The starting design is a 66-residue helical minibinder that lies against a Flavobacteriaceae toxin, or possibly one domain of it, with its first two helices.

Target sequence: MTYTLSLLARNDLSNIWEFTLEHWSSDQADKYIREIIEAIEKLCDNPQSGVDYSMVREGYGGIKVKSHMVFYRNAEGNKILIIRCATPKNGCQKQVGQITKFK

Starting design: NNSDDDDSLEMFIRFVLDVLQDEFKSEEDAKEFFEKNMLPAALKNGYEEKKVRKRFEKELEIMKNQ

Predicted starting complex, target first:
């Protein structure tokens, strides 16, 4: 099973990397991103390891990595689409100032 | 089970509202989706019902006051 990162998820990872770089170091930022990617890869190897969010929407799930949550859905072709890599109290609030970016 | 999972609950509620907000036709539609879909998912994963309801109302209010 393979995965793809949505545009929003790629931006989330970039923001996590930049925040970690600013407050710690490039080595710590790279390590933290690697930990998130490794968790996603482990999910691809064992898809049942994720938290089942199918009651919200079929095929949706989540995994916790340190203080972040990785939200995903199943996609065609035996793939997983990573939708978001959320951070506690993340940003100016994905639901407010960036509504046009959904679309 | 989830003695300090407030952050995970926050991220879950914000994620669902973020992804689905354009599908909700009204505030009442969002509340119905919460009762039928979000709350049961959260309870299945060990979150306390009172905390789930409180967080949903907070995040819904934020969405409304943009």
């Amino acid at each position: 099973m393979t995965y793809t990162l949505s545009l929003l998820a790629r931006n989330d990872l970039s923001n996590i990397w930049e925040f970690t770089l600013e407050h710690w170091s490039s080595d710590q930022a790279d390590k933290y991103i690697r930990e998130i990617i490794e968790a996603i890869e482990k999910l691809c190897d064992n898809p049942q390891s994720g938290v089942d969010y199918s009651m919200v929407r079929e095929g949706y799930g989540g995994i916790k990595v340190k203080s972040h949550m990785v939200f995903y859905r199943n996609a065609e072709g035996n793939k997983i689409l990573i939708i978001r890599c959320a951070t506690p109290k993340n940003g100016c609030q994905k639901q407010v100032g960036q509504i046009t970016k959904f679309k | 089970n989830n003695s300090d999972d407030d952050d995970s609950l926050e991220m879950f509620i914000r994620f669902v509202l973020d992804v689905l907000q354009d599908e909700f036709k009204s505030e009442e539609d969002a509340k119905e989706f919460f009762e039928k879909n979000m709350l049961p998912a959260a309870l299945k994963n060990g979150y306390e019902e009172k905390k789930v309801r409180k967080r949903f109302e907070k995040e819904l209010e934020i969405m409304k006051n943009q």

All structures and outcomes here come from computational prediction, and none has been measured in an assay.

On the binder's first helix, Met11 nestles among the target's His68, Met69, Phe71, Ala86, Thr87 and Pro88. Phe12 meets target Tyr53, Val56 and Phe71, while Phe15 lies against Tyr60, Phe71, Ile83 and Arg84. Around these hydrophobic residues, binder Glu10 and Arg14 hydrogen-bond to the backbone of a target loop, and Asp18 and Glu23 form salt bridges with target Arg84 and Arg57. The second helix follows another target loop, from Val51 to Val56. Each step changes the working design, the best so far, and is judged against it.

With E10L, R14E and F33R installed in the first step, the binder is predicted to be far inferior, and it cannot be placed reliably on the target. Binder Glu10 and Arg14 had held the backbone of target Lys89 and Thr87, and Phe33 had covered Val56. Leucine cannot make a side-chain hydrogen bond, glutamate reverses a charge, and arginine puts a charge at a hydrophobic contact. Any of these could be responsible.

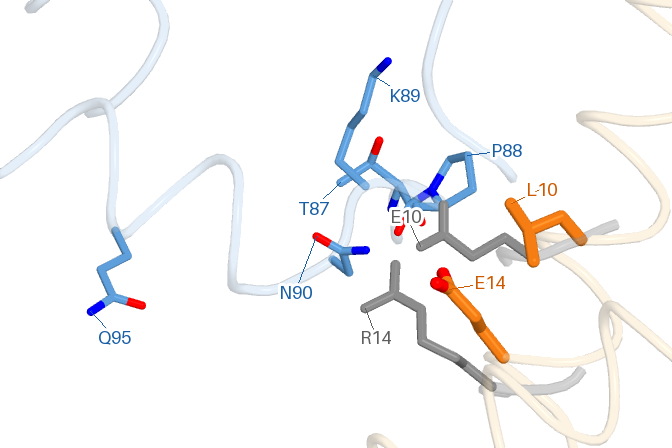
R14E and E10L beside target Thr87, Pro88 and Lys89, with old side chains in gray, new ones in orange and target residues in blue. The close-ups each come from a single predicted structure, whose polar contacts are dashed; the text follows the consensus of the predictions, so the two can differ.

The predicted effect of E10M on binding is severely detrimental, again leaving no dependable pose. Methionine can match the reach of Glu10 along target Lys89, but it lacks the carboxylate that bonds to that residue's backbone. Since this change stands alone, it suggests that the polar end of Glu10 matters.

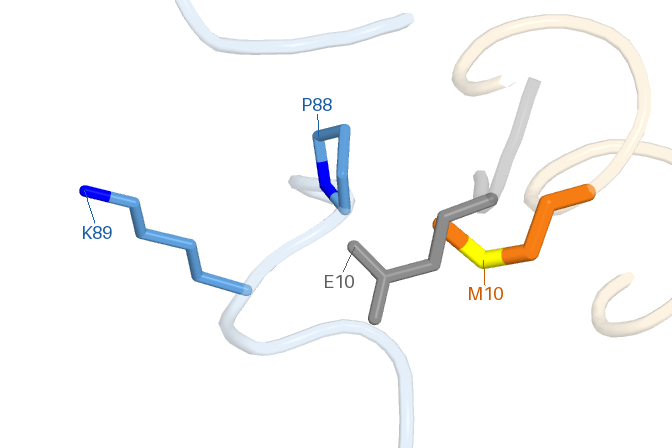
E10M with target Pro88 and Lys89.

L20F, on the first helix, sharply lowers the computed affinity. Binder Leu20 only grazes target Val56 and Arg57, so a larger ring might be expected to fill the gap. The variant has no trustworthy pose, however, and the old contacts do not explain the loss.

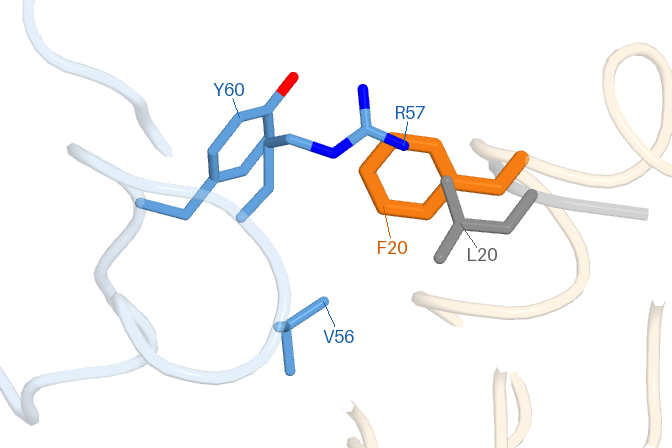
L20F with target Val56, Arg57 and Tyr60.

E23D likely makes the binder looser than the working design. Aspartate keeps the salt bridge that Glu23 makes with target Arg57, so the contacts give no clear cause. A side chain shorter by one carbon may reach its partner less comfortably.

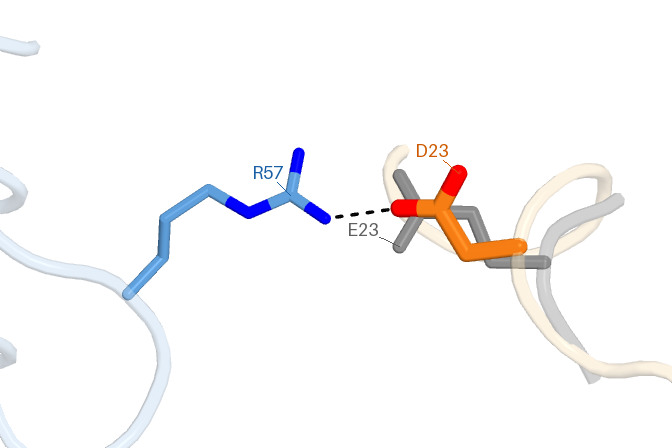
E23D with target Arg57.

Versus the working design, the combination of E10Q, F15S and N45M is predicted to bind much worse, and its position on the target is uncertain. Glutamine removes the charge from Glu10, and methionine replaces the Asn45 that touched target Val51. Serine strips away the Phe15 ring that lay against target Tyr60, Phe71, Ile83 and Arg84. That is a plausible source of damage, though it is not tested separately.

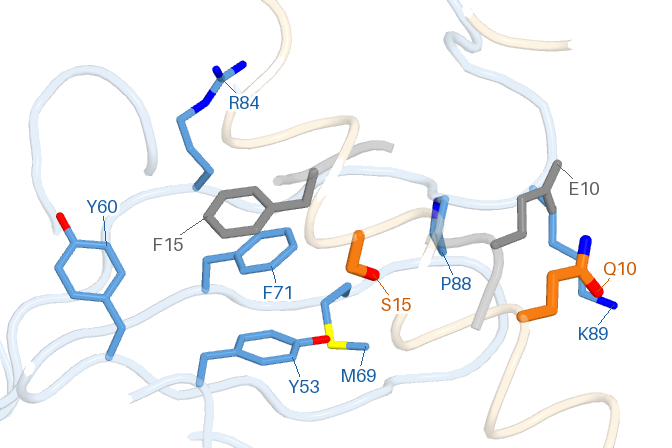
F15S and E10Q near target Tyr60, Phe71, Arg84, Pro88 and Lys89.

With S8V, N37R and V52A installed, the binder is predicted to be superior. Val8 trades serine's hydrogen bond to target Lys64 for a nonpolar contact with the same residue. Arg37, on the second helix, keeps asparagine's bond to the backbone of target Met55 and also rests against that residue, while Glu10 gains contact with target Pro88. Binder position 52, on the third helix, has no lasting contact before or after. Added packing may explain the gain, but no single change can claim it. All three enter the working design.

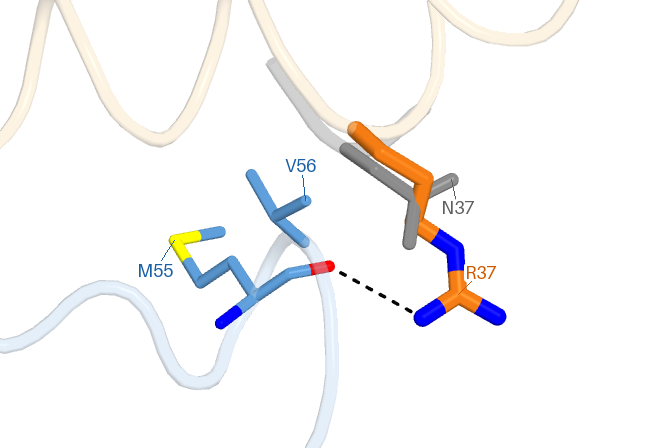
N37R with target Met55 and Val56.

The modelled effect of L20Y, A41I and K44V is strongly detrimental, and no reliable pose emerges. Binder Leu20 had lightly brushed target Arg57, as Ala41 had Met55 and Val56, so larger side chains might crowd these spots. Valine also cannot make the salt bridge from Lys44 to target Asp52. These possible costs cannot be separated.

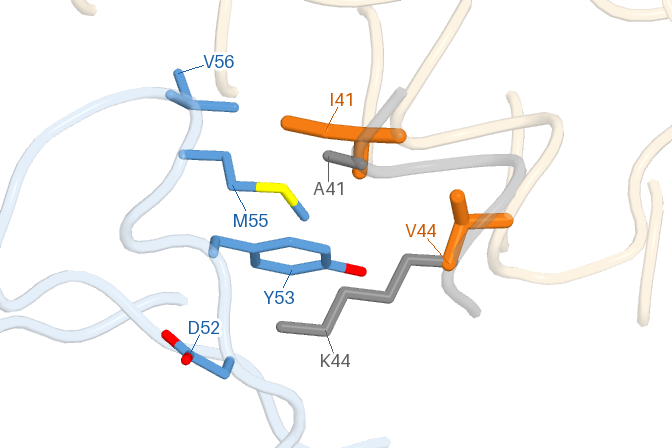
A41I and K44V beside target Asp52, Tyr53, Met55 and Val56.

Together, E10A, F24I and E59W lower the predicted affinity steeply and leave the binder's placement unresolved. Binder Glu10 had touched target Pro88 and bonded to the Lys89 backbone, while Glu59, on the third helix, had formed a salt bridge with Lys89. Both acidic partners of that lysine go at once. Phe24, in a binder loop, had no persistent target contact, though replacing it could affect the fold.

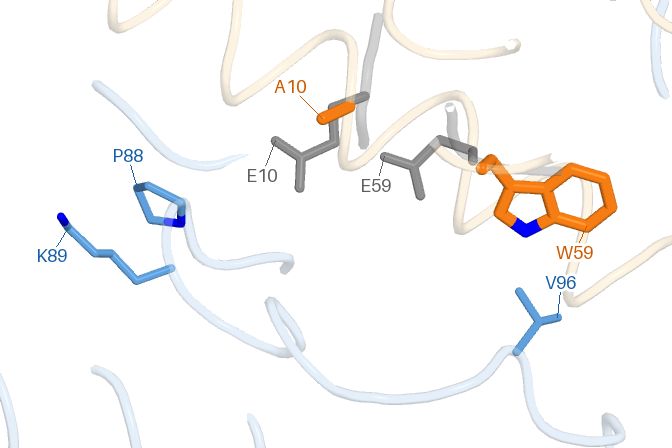
E59W and E10A near target Pro88, Lys89 and Val96.

F12I, D18T and L60V likely make the binder much looser, with no convincing pose. Isoleucine lacks the broad ring that Phe12 sets against target Tyr53, Val56 and Phe71, and threonine cannot replace the salt bridge from Asp18 to target Arg84. Binder Leu60 had no regular contact with the target. The two interface changes are the more obvious suspects, but neither is isolated.

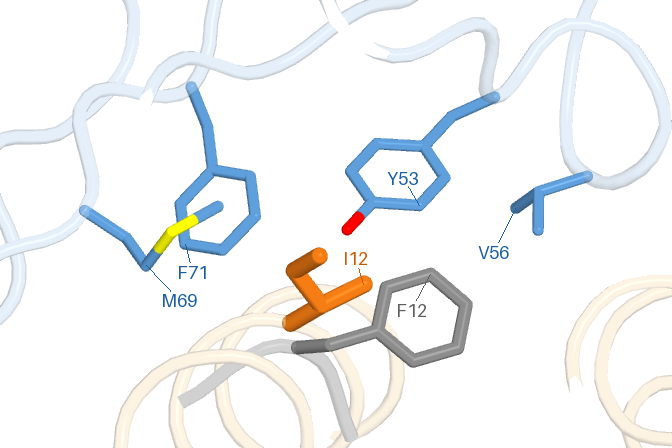
F12I near target Tyr53, Val56, Met69 and Phe71, with the variant laid onto the earlier design's pose.

Versus the working design, V19E is predicted to bind better. Val19, on the first helix, scarcely reaches target Tyr60, whereas the longer glutamate lies against it and forms a hydrogen bond. Reach, bonding or both could account for the gain, which comes despite the loss of the salt bridge between binder Glu59 and target Lys89. Glu19 is carried forward.

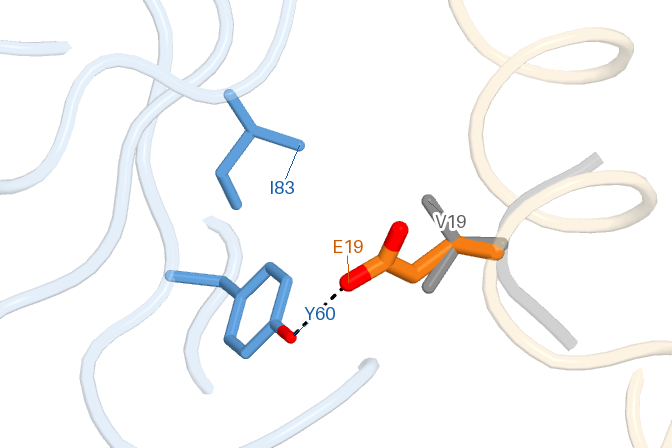
V19E with target Tyr60 and Ile83.

With R14Q installed, the binder is expected to be inferior. Arg14 had hydrogen-bonded to the backbone of target Thr87, but the shorter glutamine only skims Lys89. Binder Glu10 also loses its Pro88 contact and its bond to the Lys89 backbone, and a new contact between Val8 and target Met69 does not make up for it. Arg14 thus seems to help its neighbor hold this loop too. The working design keeps arginine.

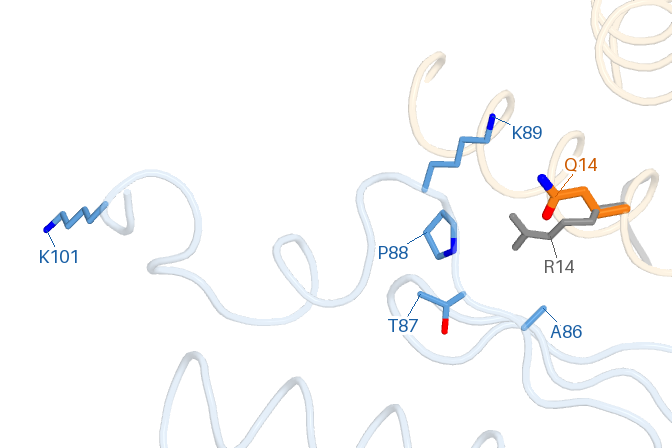
R14Q beside target Ala86, Thr87, Pro88 and Lys89.

The computed effect of N2H on binding is essentially neutral. This position, at the start of the first helix, makes no sustained target contact as either asparagine or histidine, which fits the result. The change is not kept.

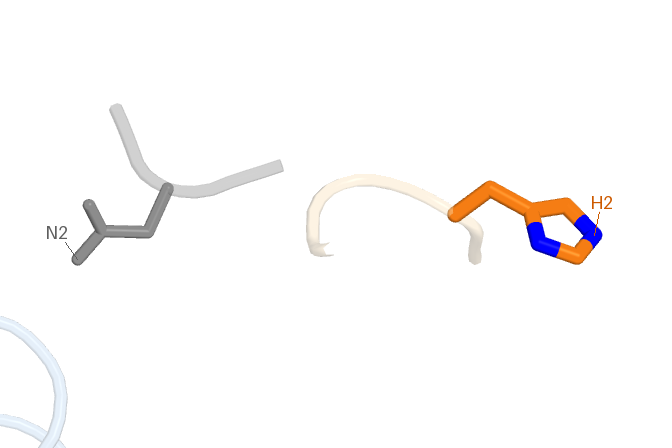
N2H, with the old binder laid onto the new pose and no target residue close enough to be drawn.

E19L leaves the predicted affinity about unchanged. Leucine gives up the hydrogen bond to target Tyr60 but still rests against it. Since glutamate and leucine fare alike, and glutamate beats valine, the likely requirement is a side chain long enough to reach the tyrosine. Glu19 stays.

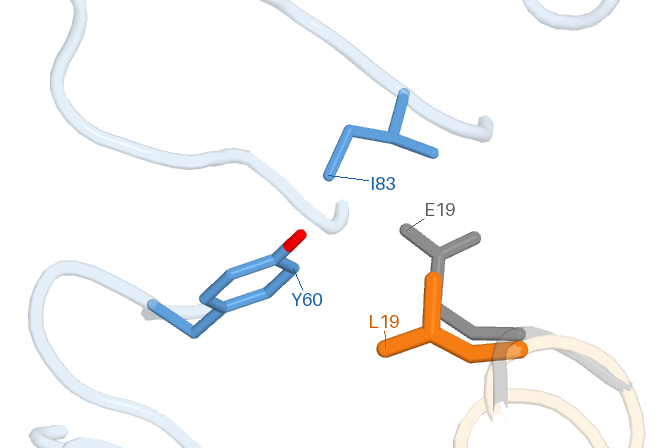
E19L with target Tyr60 and Ile83.

F12M, I62Q and Q66M likely make the binder far looser. Met12 keeps phenylalanine's contacts with target Tyr53 and Phe71 but loses Val56. Gln62, on the third helix, turns a faint contact with target Lys89 into a hydrogen bond, and position 66 remains uninvolved. Binder Asn45 gains target Val51 and Glu59 regains its salt bridge, but binder Arg55 comes close to the like-charged Lys89. Thinner packing at position 12 and charge repulsion may both contribute.

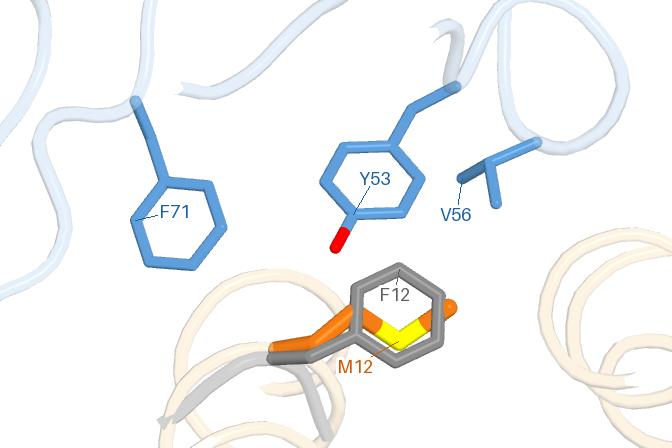
F12M with target Tyr53, Val56 and Phe71.

Versus the working design, the set of E19V, L20F and R37N is predicted to bind far worse. Phe20 does settle against target Val56, Arg57 and Tyr60, well beyond leucine's light touch, and Val8 and Lys44 pick up target Met69 and Met55. However, Val19 loses Tyr60, and Asn37 keeps only the backbone bond to Met55. Binder Glu10 also slips off target Pro88. The two reversions undo changes from earlier gains, so the loss cannot be pinned on the new ring.

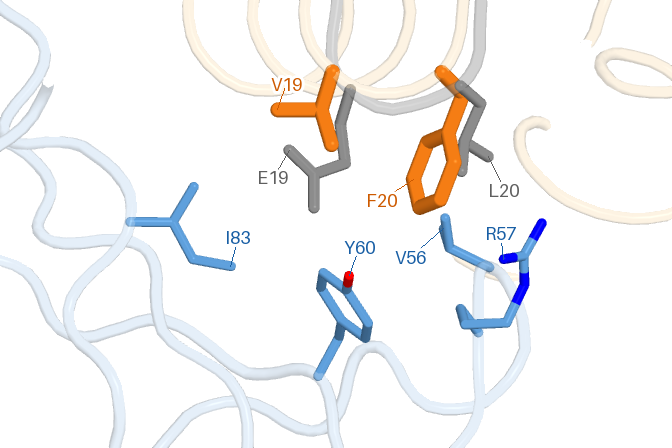
L20F and E19V with target Val56, Arg57, Tyr60 and Ile83.

With V8I, F12R and R14K installed, the binder is predicted to be greatly inferior and finds no dependable placement. Isoleucine adds a little bulk where Val8 met target Lys64. Arg12 brings a charge to the hydrophobic patch of target Tyr53, Val56 and Phe71, and lysine lacks the guanidinium group that Arg14 offered to the Thr87 backbone. The last two look costly, although their shares are unknown.

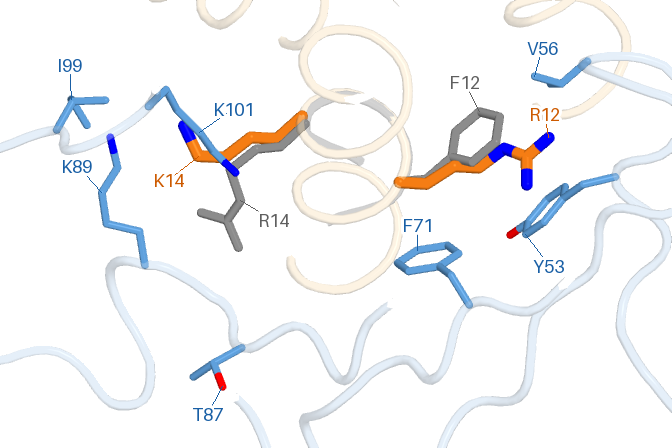
F12R and R14K near target Tyr53, Val56, Phe71, Thr87 and Lys89, with the variant laid onto the earlier design's pose.

The predicted effect of L20F, A30I and A41S is favorable. Phe20 again lies against target Val56, Arg57 and Tyr60, where leucine made little contact. On the second helix, position 30 has no stable target contact either way, and Ser41 touches the Asp52 to Val56 loop only lightly, much as alanine did. Binder Glu19 gains target Ile83, Lys44 gains Met55, and Asn45 bonds to the Asp52 backbone, although Arg37 no longer rests on Met55.

Both earlier designs with Phe20 fared poorly, and both had Val19 and Asn37. The ring's value may therefore depend on Glu19, Arg37 or the two accompanying changes, and it cannot take the credit alone. All three changes join the working design.

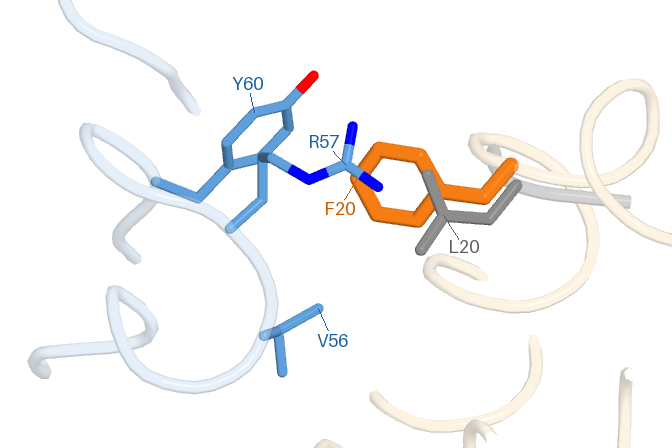
L20F with target Val56, Arg57 and Tyr60.

D4W, F12V and I62E together lower the computed affinity greatly. Trp4 reaches target Tyr53 and Met55, where aspartate had only grazed Lys64, and Glu62 turns a faint contact with target Lys89 into a salt bridge. But Val12, like Met12 before it, loses target Val56. Binder Asp18 loses its bridge to Arg84, Glu19 leaves Tyr60, and Arg14 presses near the like-charged Lys89. New contacts at the edges apparently cannot offset a disturbed center.

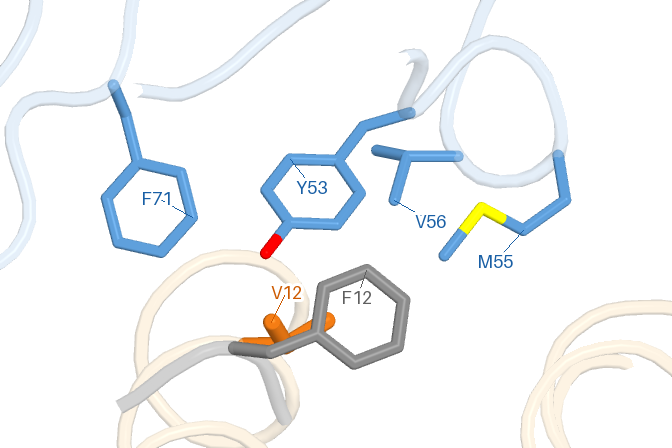
F12V with target Tyr53, Met55, Val56 and Phe71.

The best design overall carries S8V, V19E, L20F, A30I, N37R, A41S and V52A. It is predicted to bind far better than the starting design, with a confidently modelled interface.

Final design: NNSDDDDVLEMFIRFVLDEFQDEFKSEEDIKEFFEKRMLPSALKNGYEEKKARKRFEKELEIMKNQ

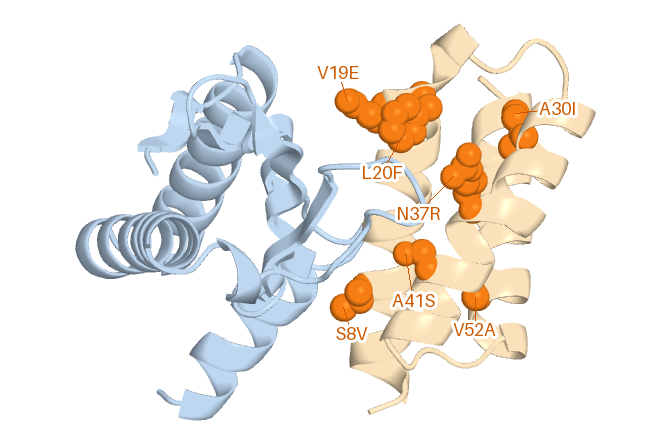
The whole final complex, with the target in pale blue, the binder in pale orange and the side chains that differ from the start as orange spheres.

Against this target, the predictions favor a hydrophobic center of binder Met11, Phe12 and Phe15 around target Phe71. Met11 is never varied, so its importance is inferred from its contacts. Every design that replaces Phe12 or Phe15 fares far worse, always alongside other changes, so the cautious choice is to keep both rings and avoid smaller or charged substitutes.

At the target's Thr87 to Lys89 loop, the predictions favor Glu10 and Arg14, long charged side chains that bond to the backbone. Single changes support both, and no design with a nonpolar residue at position 10 yields a reliable pose. Glutamate at binder position 23 suits target Arg57 better than aspartate. The salt bridges from Asp18 to target Arg84 and from Lys44 to target Asp52 also seem worth preserving, on less direct evidence.

The predicted gains come from contacts around this center. Binder position 19 favors a side chain that reaches target Tyr60, whether glutamate or leucine. Val8 against target Lys64 and Arg37 at the Met55 backbone are favored as part of a group, and Phe20 over Val56, Arg57 and Tyr60 is favored only in the final design's setting. Above all, avoid trading central packing or the backbone hydrogen bonds for extra contacts at the rim.